# Mutating a minibinder against a UBP-type domain-containing protein

The target is a UBP-type domain-containing protein from Actinomycetes.

Target sequence: MRSRARRATRRAQDPAAPATCEHLAASEAPNVLPEPRTPGRCEGCAELGEETWAHLRVCLVCGHLGCCDSSPHQHATEHFRRTGHPVMRSAEPGESWRWCYIDHLVG

Starting binder: QLHRRLSKDEKFSIAHRFAELIKEIFEEEGKPPPGDDLIMFYLEALKTRNLRELRRLMKRFFRKVHRKYGLSDRAKRDVDAYFAQ

Predicted starting complex, target first:
Amino acid sequence: MRSRARRATRRAQDPAAPATCEHLAASEAPNVLPEPRTPGRCEGCAELGEETWAHLRVCLVCGHLGCCDSSPHQHATEHFRRTGHPVMRSAEPGESWRWCYIDHLVG
Amino acid sequence: QLHRRLSKDEKFSIAHRFAELIKEIFEEEGKPPPGDDLIMFYLEALKTRNLRELRRLMKRFFRKVHRKYGLSDRAKRDVDAYFAQ
């Protein structure tokens, strides 16, 4: 028959589902918030001798600071691909949102 | 109803349900979910005040990713069906 039926079934699921996941929930533990390893700088860009990025992200597992996907090198996502560390947060002033690379969810 | 102010939790819940539909569409089309675009969608959703604004954003967001990633006409029909309810 068709994928439309499968989508309709999924759409009928829990309308009140919480906007979180196990990875985001785990990243909220008070003693699991690492310091950025290279404050104010993308670690990968610094290794290349470059200082230009759009925005910075910090890995909430290890503190890796990497440039976002709108940046030429996308070091934050490259870090996820290399390490599997599931959650990053914005490292921009005034921003507190987090992103789960595995579940594709903001928290 | 459309003009009632939405709380932050309500906005995230509605955005999340739509993001799940978008993820399903991308998976069906054999494409990885559009991570940075989804992040921006969530952040823009926080700036909306009511359901009318949020639904307008959701439609605008889909049109952008539909064109940007070359999604099928089926994807458009599925999103149209979502909004028909």
């Amino acid at each position: 028959m068709r994928s439309r039926a499968r989508r309709a079934t999924r759409r009928a699921q829990d309308p009140a589902a919480p906007a979180t996941c196990e990875h985001l929930a785990a990243s909220e533990a008070p003693n699991v918030l690492p310091e950025p390893r290279t404050p104010g700088r993308c670690e990968g860009c610094a290794e290349l001798g470059e200082e230009t990025w759009a925005h910075l992200r910090v890995c909430l597992v290890c503190g890796h600071l990497g440039c976002c996907d709108s940046s030429p090198h996308q070091h934050a996502t490259e870090h996820f691909r290399r390490t599997g560390h599931p959650v990053m947060r914005s490292a921009e002033p005034g921003e507190s949102w987090r992103w789960c690379y595995i579940d594709h969810l903001v928290g | 109803q459309l003009h009632r102010r939405l709380s932050k939790d309500e906005k995230f819940s509605i955005a999340h349900r739509f993001a799940e539909l978008i993820k399903e569409i991308f998976e069906e089309e054999g494409k990885p979910p559009p991570g940075d675009d989804l992040i921006m969608f969530y952040l823009e959703a926080l700036k909306t005040r009511n359901l009318r604004e949020l639904r307008r954003l959701m439609k605008r967001f889909f049109r952008k990713v539909h064109r940007k990633y070359g999604l099928s006409d089926r994807a458009k029909r599925d999103v149209d069906a979502y909004f028909a309810q």

Every structure and outcome here is computed rather than measured, so each effect on binding is at best a reasonable guess.

## Candidate 1

Might Tyr82Phe make the starting design a weaker binder in the prediction?

Not weaker, just about equivalent in predicted binding. Tyr82, in binder helix 4, rests against the target's Arg11. Phenylalanine keeps the ring, drops the hydroxyl and makes no lasting contact, which suggests that the Arg11 contact is worth little. The starting design remains the incumbent.

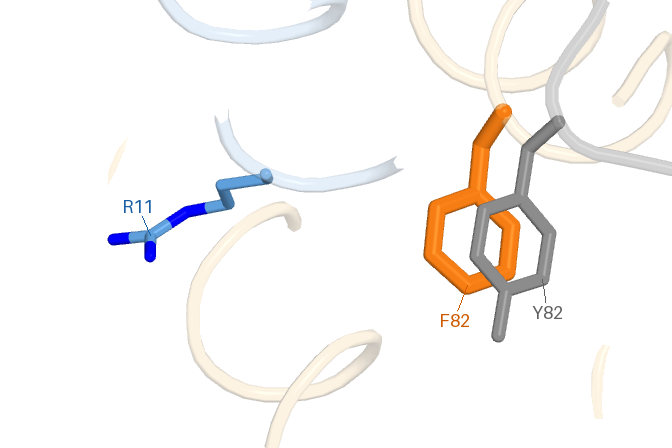
Tyr82Phe beside target Arg11, with the old side chain gray, the new one orange and the target blue. Here and below, any dashes link polar atoms that lie close in one sampled model; the text counts only contacts that most of the models share.

## Candidate 2

Is Lys23Val best classified as enhancing, reducing or neutral for predicted affinity?

Enhancing, and by a large predicted margin. Lys23, in binder helix 1, hydrogen-bonds to the backbone of target Asp103. Valine gives up that bond and packs against target His104, while binder Tyr42 gains a hydrogen bond to the His104 backbone. A compact nonpolar side chain probably lets the binder settle more snugly on this strand than a long, charged one does. This candidate becomes the incumbent.

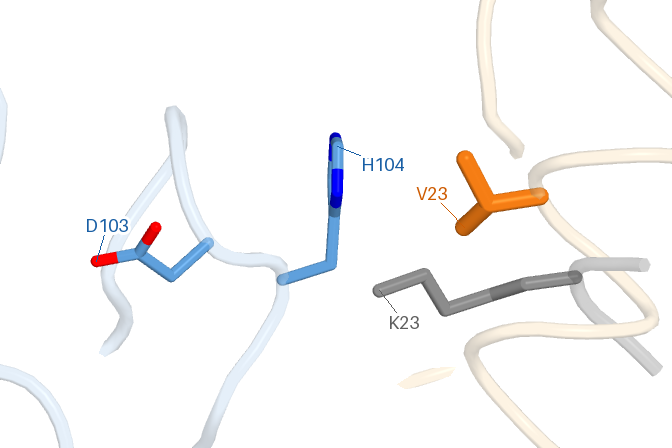
Lys23Val with target Asp103 and His104.

## Candidate 3

True or false: Ser13Pro+Asp36Ala weakens predicted binding?

True, predicted binding is far weaker. Asp36, in binder helix 2, forms a salt bridge with target Arg57 and hydrogen-bonds to the backbone of target Asp69 and Ser70, whereas alanine only grazes Asp69. In helix 1, proline loses the hydrogen bond from Ser13 to the backbone of target Ala17 and may strain the helix. The binder shifts position, and either mutation could be responsible.

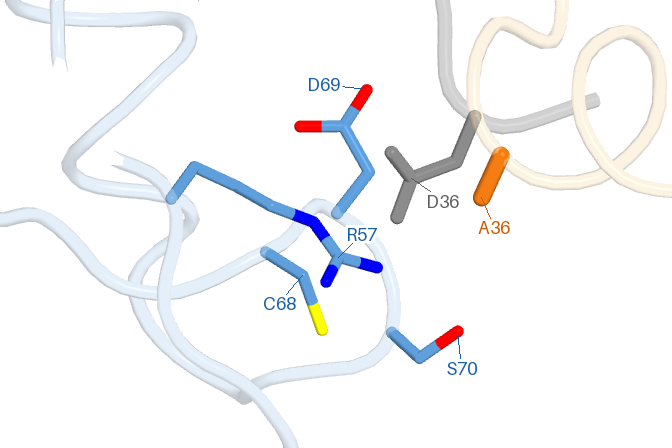
Asp36Ala with target Arg57, Cys68, Asp69 and Ser70.

## Candidate 4

Would Asp36Leu be expected to compromise the binder's hold on the target?

Yes, the modelled hold is much weaker. Leucine lies against target Asp69 and Ser70, but it cannot replace the aspartate's salt bridge or hydrogen bonds. A new salt bridge between binder Glu20 and target Arg11 does not compensate. Since leucine branches much as aspartate does, the loss points to polar chemistry more than shape.

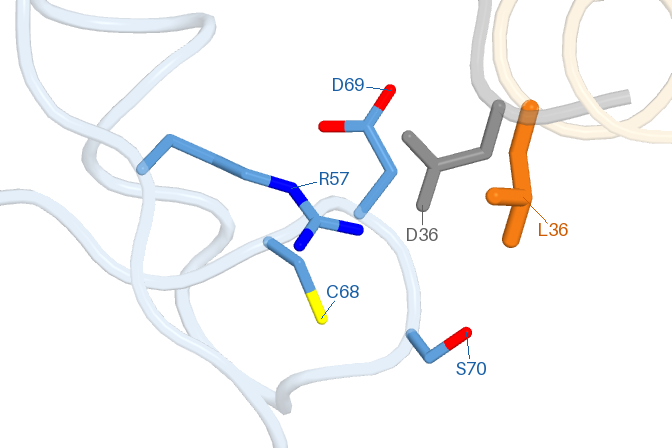
Asp36Leu with target Arg57, Cys68, Asp69 and Ser70.

## Candidate 5

Could you say whether Leu38Trp makes for a weaker binder in the prediction?

Yes, it is predicted to be weaker. Leu38, in binder helix 2, sits against target Trp99, and tryptophan reaches target His104 as well. Contacts also appear with target Ala17 and Arg81. However, binder Asp36 loses its bond to the backbone of target Ser70, and binder Ile39 and Tyr42 lose contact with target Val106 and Leu105, respectively. The large ring seems to unsettle its neighbours along the helix.

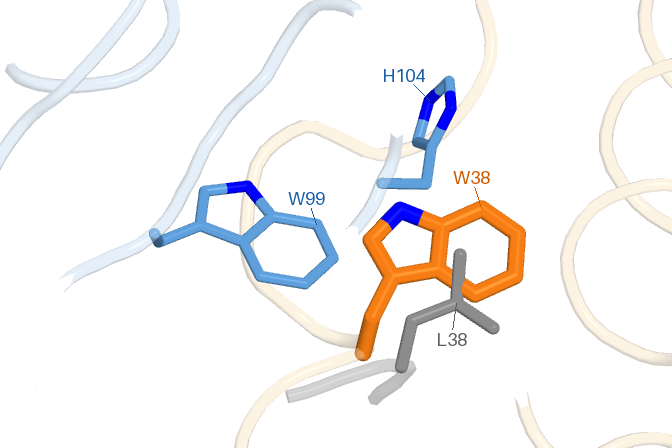
Leu38Trp with target Trp99 and His104.

## Candidate 6

How would you classify the predicted effect of Asp36His: affinity-enhancing, affinity-reducing or neutral?

It is predicted to be strongly affinity-reducing. Histidine hydrogen-bonds to target Ser70, but the salt bridge to target Arg57 and the aspartate's bonds to the loop backbone are gone. Polarity alone appears insufficient where a negative carboxylate can both pair with arginine and accept bonds from backbone amides.

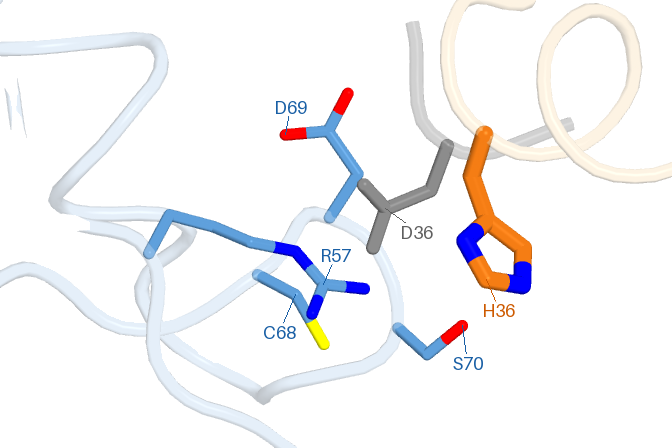
Asp36His with target Arg57, Cys68, Asp69 and Ser70.

## Candidate 7

True or false: Ile39Arg+Lys76Leu lowers computed affinity?

True, computed affinity falls sharply. Ile39, in binder helix 2, nestles against target Trp97, Trp99 and Val106, while Lys76, in helix 4, has no regular partner on the target. The mutant cannot be placed reliably, so its contacts are unknown. A charge forced into a hydrophobic patch is the likelier cause, though this pair cannot separate the mutations.

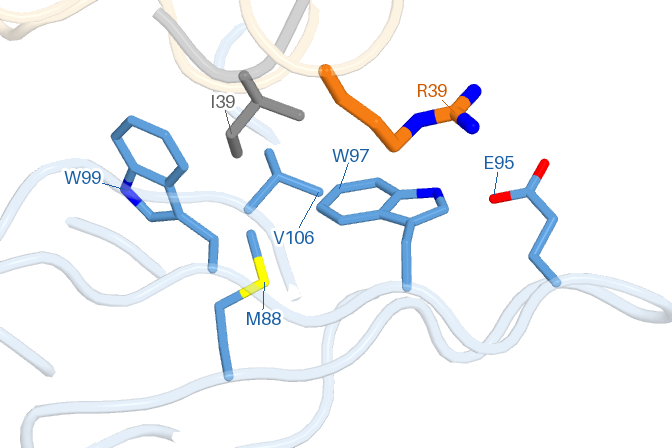
Ile39Arg with target Met88, Glu95, Trp97, Trp99 and Val106.

## Candidate 8

Is Ile14Thr likely to loosen the modelled hold on the target?

Unlikely; the predicted hold stays about the same. Neither side chain at this helix 1 position keeps contact with the target, which may explain the tolerance. Binder His16 picks up packing with target Ala17 and a hydrogen bond to the backbone of target Pro18, with no evident benefit. The incumbent keeps Ile14.

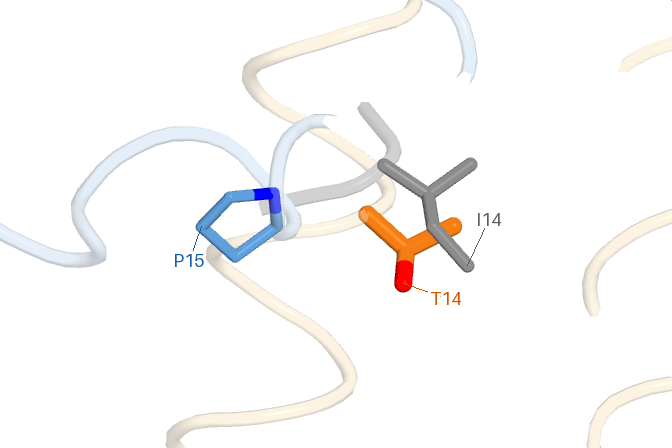
Ile14Thr with target Pro15.

## Candidate 9

Might Leu38Tyr leave the design a weaker binder, as modelled?

Yes, a far weaker one in the prediction. Tyrosine still lies against target Trp99, as leucine does, and binder Asp36 even gains a hydrogen bond to target Ser70. The contacts do not explain the loss. An aromatic ring may fit poorly here, but size cannot be the whole reason, because the larger tryptophan does less harm.

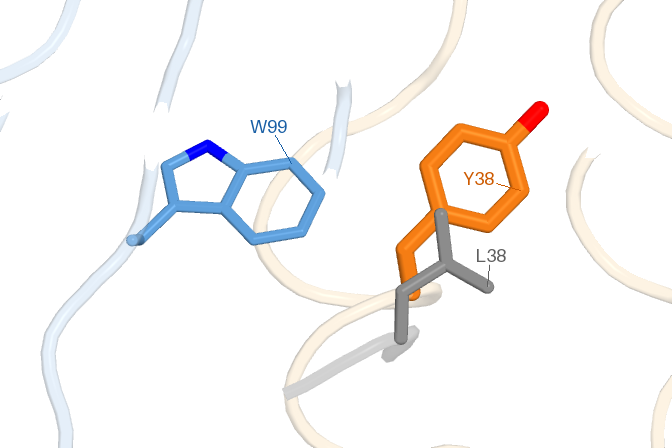
Leu38Tyr with target Trp99.

## Candidate 10

With Val23 now in the binder, does Tyr82Phe count as enhancing, reducing or neutral for predicted affinity?

Neutral again, by prediction. In this incumbent, Tyr82 has no persistent contact with the target, and phenylalanine finds none either. Removing the hydroxyl apparently costs nothing, and the incumbent stands.

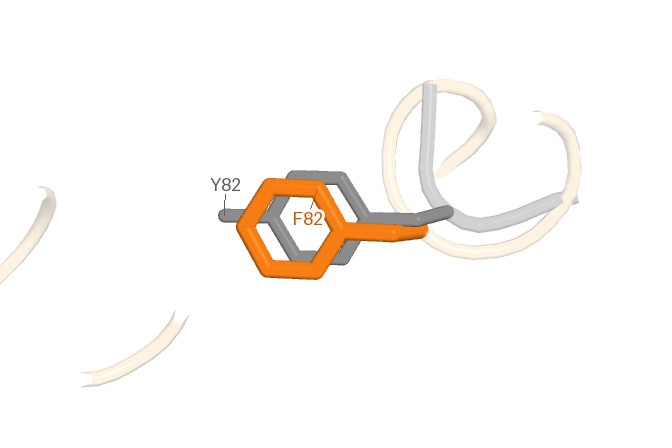
Tyr82Phe, with the old binder laid onto the new pose and no target residue close enough to draw.

## Candidate 11

True or false: Ile14Gln+Gln85Tyr is expected to weaken binding?

False; predicted binding barely shifts. Gln14 meets target Ala16, where isoleucine has no steady partner, and the binder's last residue trades target Thr9 for Gln13. Binder Glu20 and Glu24 also form salt bridges with target Arg11. Extra contacts near the target's N-terminus seem to add little here, and neither mutation is kept.

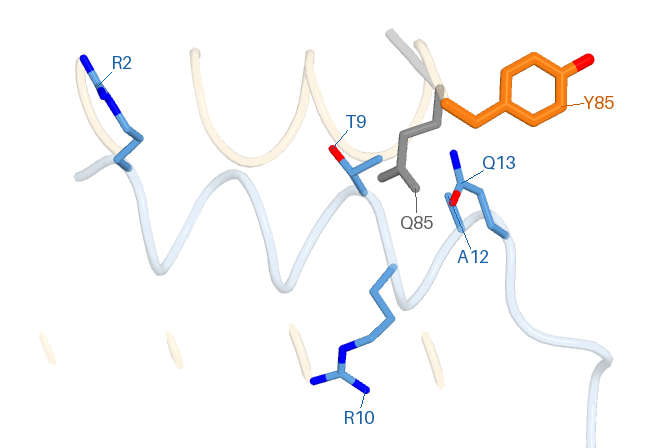
Gln85Tyr with target Arg2, Thr9, Arg10, Ala12 and Gln13.

## Candidate 12

Would Asp36Thr+Gln85Lys compromise the binder's predicted hold?

Yes, the predicted hold suffers badly. Threonine, short and uncharged, only brushes target Asp69 and Ser70 and forms no bridge to Arg57. Lys85 loses the glutamine's contact with target Thr9, and the binder moves on the target. The single mutations of Asp36 make that position the main suspect, although Lys85 may contribute.

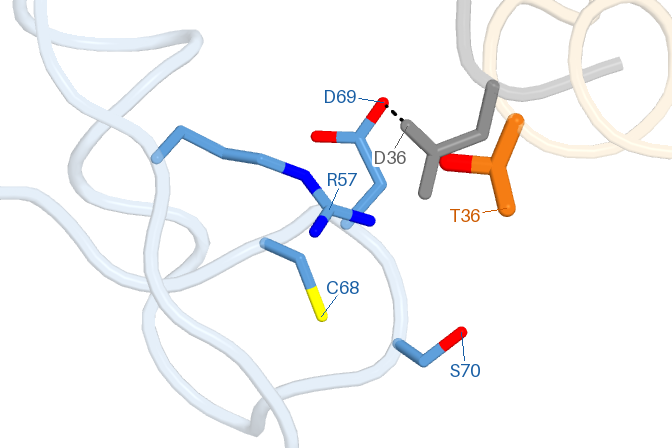
Asp36Thr with target Arg57, Cys68, Asp69 and Ser70.

## Candidate 13

Can you tell whether Ile14Ser+Leu38Lys is predicted to give a weaker binder?

Yes, a much weaker binder is predicted. The incumbent's Leu38 covers part of target Trp99, while Ile14 has no stable contact. No dependable arrangement emerges for the mutant complex. Position 14 tolerates other polar side chains, so the charged lysine in a nonpolar contact is the more plausible cause, though it is not tested alone.

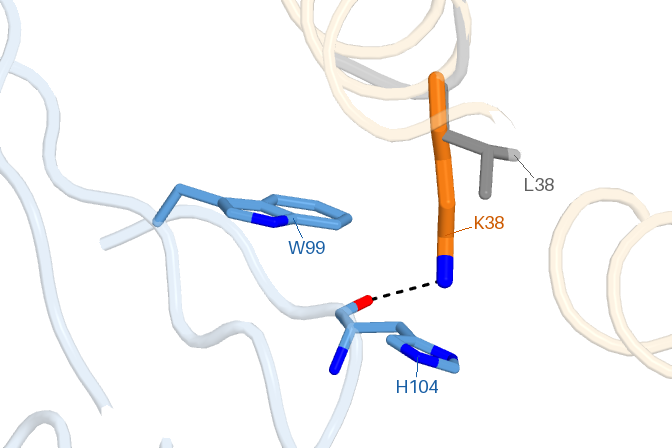
Leu38Lys with target Trp99 and His104.

## Candidate 14

Which describes Tyr82Phe+Ala84Arg in the prediction: affinity-enhancing, affinity-reducing or neutral?

Neutral, with computed affinity about level. Neither helix 4 position engages the target consistently, before or after mutation. Binder Phe12 loses its contact with target Val106 at no apparent cost, a hint that this contact is dispensable. The incumbent is unchanged.

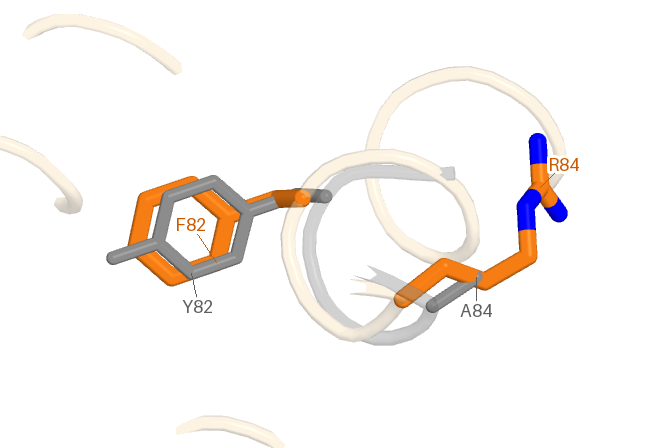
Tyr82Phe+Ala84Arg, with the old binder laid onto the new pose and no target residue near enough to show.

## Candidate 15

True or false: Asp36Pro makes modelled binding weaker?

True, it is predicted to weaken. Proline stays against target Asp69 but loses the salt bridge to Arg57 and the hydrogen bonds to the loop. Meanwhile, binder Asp9 meets target Ala19, and binder His16 engages target Ala17 and Pro18. The penalty is smaller than for the other Asp36 replacements, perhaps because proline is comfortable in the first turn of a helix.

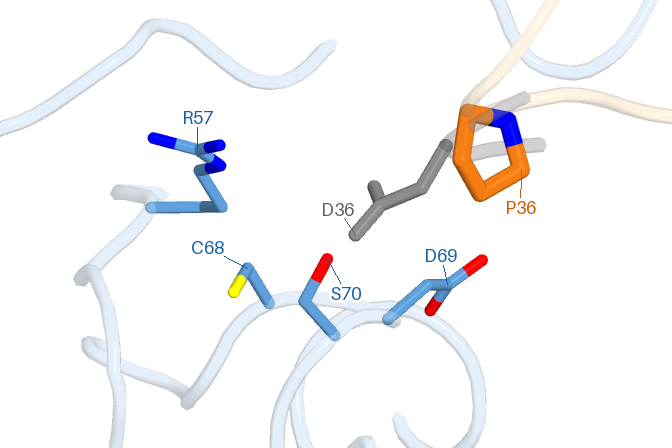
Asp36Pro with target Arg57, Cys68, Asp69 and Ser70.

## Candidate 16

Would Phe12Leu+Glu20Met be expected to undermine the hold on the target?

Unlikely; the hold is predicted to tighten. Both positions lie in binder helix 1. Phe12 touches target Ala19, Leu105 and Val106, of which leucine keeps only Ala19. Glu20 has no lasting contact, and methionine just skims target Ala17.

Binder Asp9 and His16 gain contacts along target Ala17 to Ala19, but these also appear with Asp36Pro, and the His16 contacts with the neutral Ile14Thr. The contacts therefore leave the gain largely unexplained, and neither mutation can take sole credit. Both pass into the new incumbent.

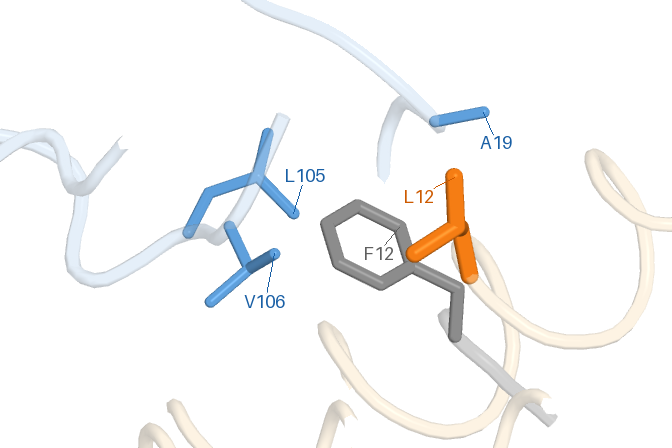
Phe12Leu with target Ala19, Leu105 and Val106.

## Candidate 17

Might Ala75Asp make this incumbent a weaker binder in the prediction?

No weaker, just roughly equal in predicted strength. Ala75, in binder helix 4, has no steady partner, whereas aspartate forms a salt bridge with target Arg4. Elsewhere, contacts with target Ala8, Ala12 and Pro18 appear as others with Arg10 and Arg11 vanish. The exchanges may cancel, or the bridge may be worth little in competition with water. The mutation is not kept.

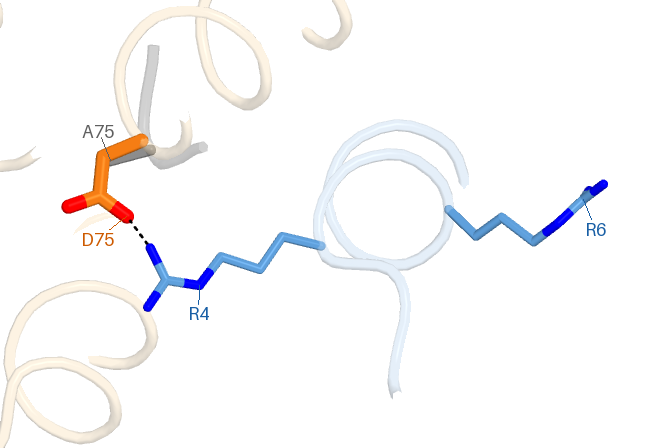
Ala75Asp with target Arg4 and Arg6.

## Candidate 18

Should Gly35Ile be classified as enhancing, reducing or neutral for computed affinity?

Enhancing: predicted affinity rises. Gly35, at the start of binder helix 2, hardly reaches target Asp69 and Trp99. Isoleucine packs against both and against target Tyr101, probably filling space that glycine leaves empty. Binder Asp36 also loses its close approach to the like charge of target Asp69, which may ease repulsion. This candidate becomes the incumbent.

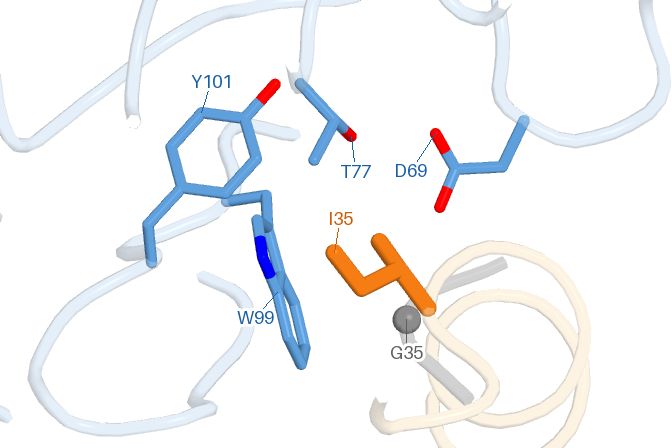
Gly35Ile with target Asp69, Thr77, Trp99 and Tyr101.

## Candidate 19

True or false: Ile39Arg on its own weakens predicted binding?

True, and the predicted loss is large. Isoleucine fits against target Trp97, Trp99 and Val106, whereas the arginine variant has no trustworthy placement. This hydrophobic patch presumably cannot accommodate a long, charged side chain. The result suggests that Ile39Arg is also enough to account for candidate 7.

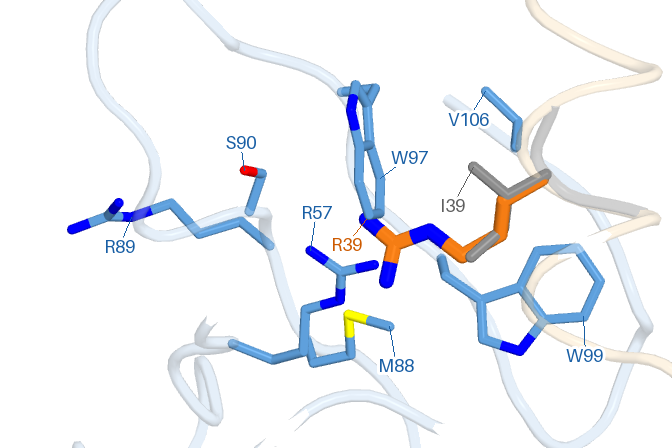
Ile39Arg, laid onto the earlier design's pose, with target residues including Trp97, Trp99 and Val106.

## What this target wants from a binder

The best design is candidate 18, which carries Phe12Leu+Glu20Met+Lys23Val+Gly35Ile and is predicted to bind far better than the start.

Final sequence: QLHRRLSKDEKLSIAHRFAMLIVEIFEEEGKPPPIDDLIMFYLEALKTRNLRELRRLMKRFFRKVHRKYGLSDRAKRDVDAYFAQ

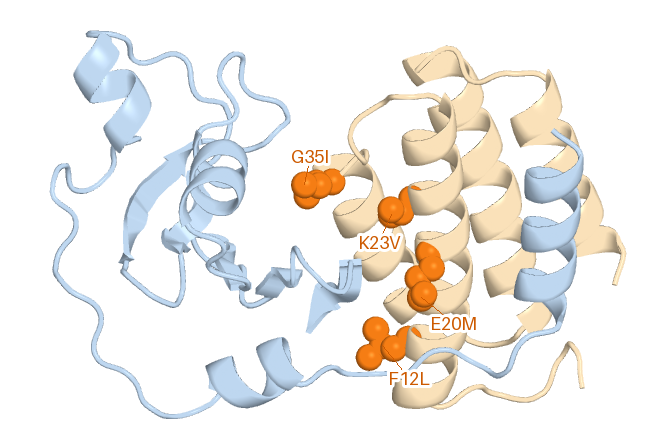
The final complex, with the target pale blue, the binder pale orange and the side chains that differ from the start as orange spheres.

The predictions favor a nonpolar face on binder helix 2 against the target's aromatic patch. Ile35, Leu38, Ile39 and Tyr42 all meet target Trp99, while Ile39 and Leu43 cover target Trp97. Branched aliphatic side chains fare best among those tried at 35, 38 and 39. Beside them, the predictions favor aspartate at 36, which pairs with target Arg57 and hydrogen-bonds to the backbone of target Asp69 and Ser70.

On binder helix 1, they favor a compact valine at 23 against target His104, and Leu12 with Met20 as a pair. Binder Ser13, His16 and Arg17 hydrogen-bond to the target's backbone, though their individual worth is untested, as is that of Tyr42 and Leu43.

The predictions argue against replacing binder Asp36, putting arginine at 39, or putting an aromatic ring, and probably lysine, at 38. Mutations at binder positions 14, 75, 82, 84 and 85 bring no predicted gain, even when they add contacts.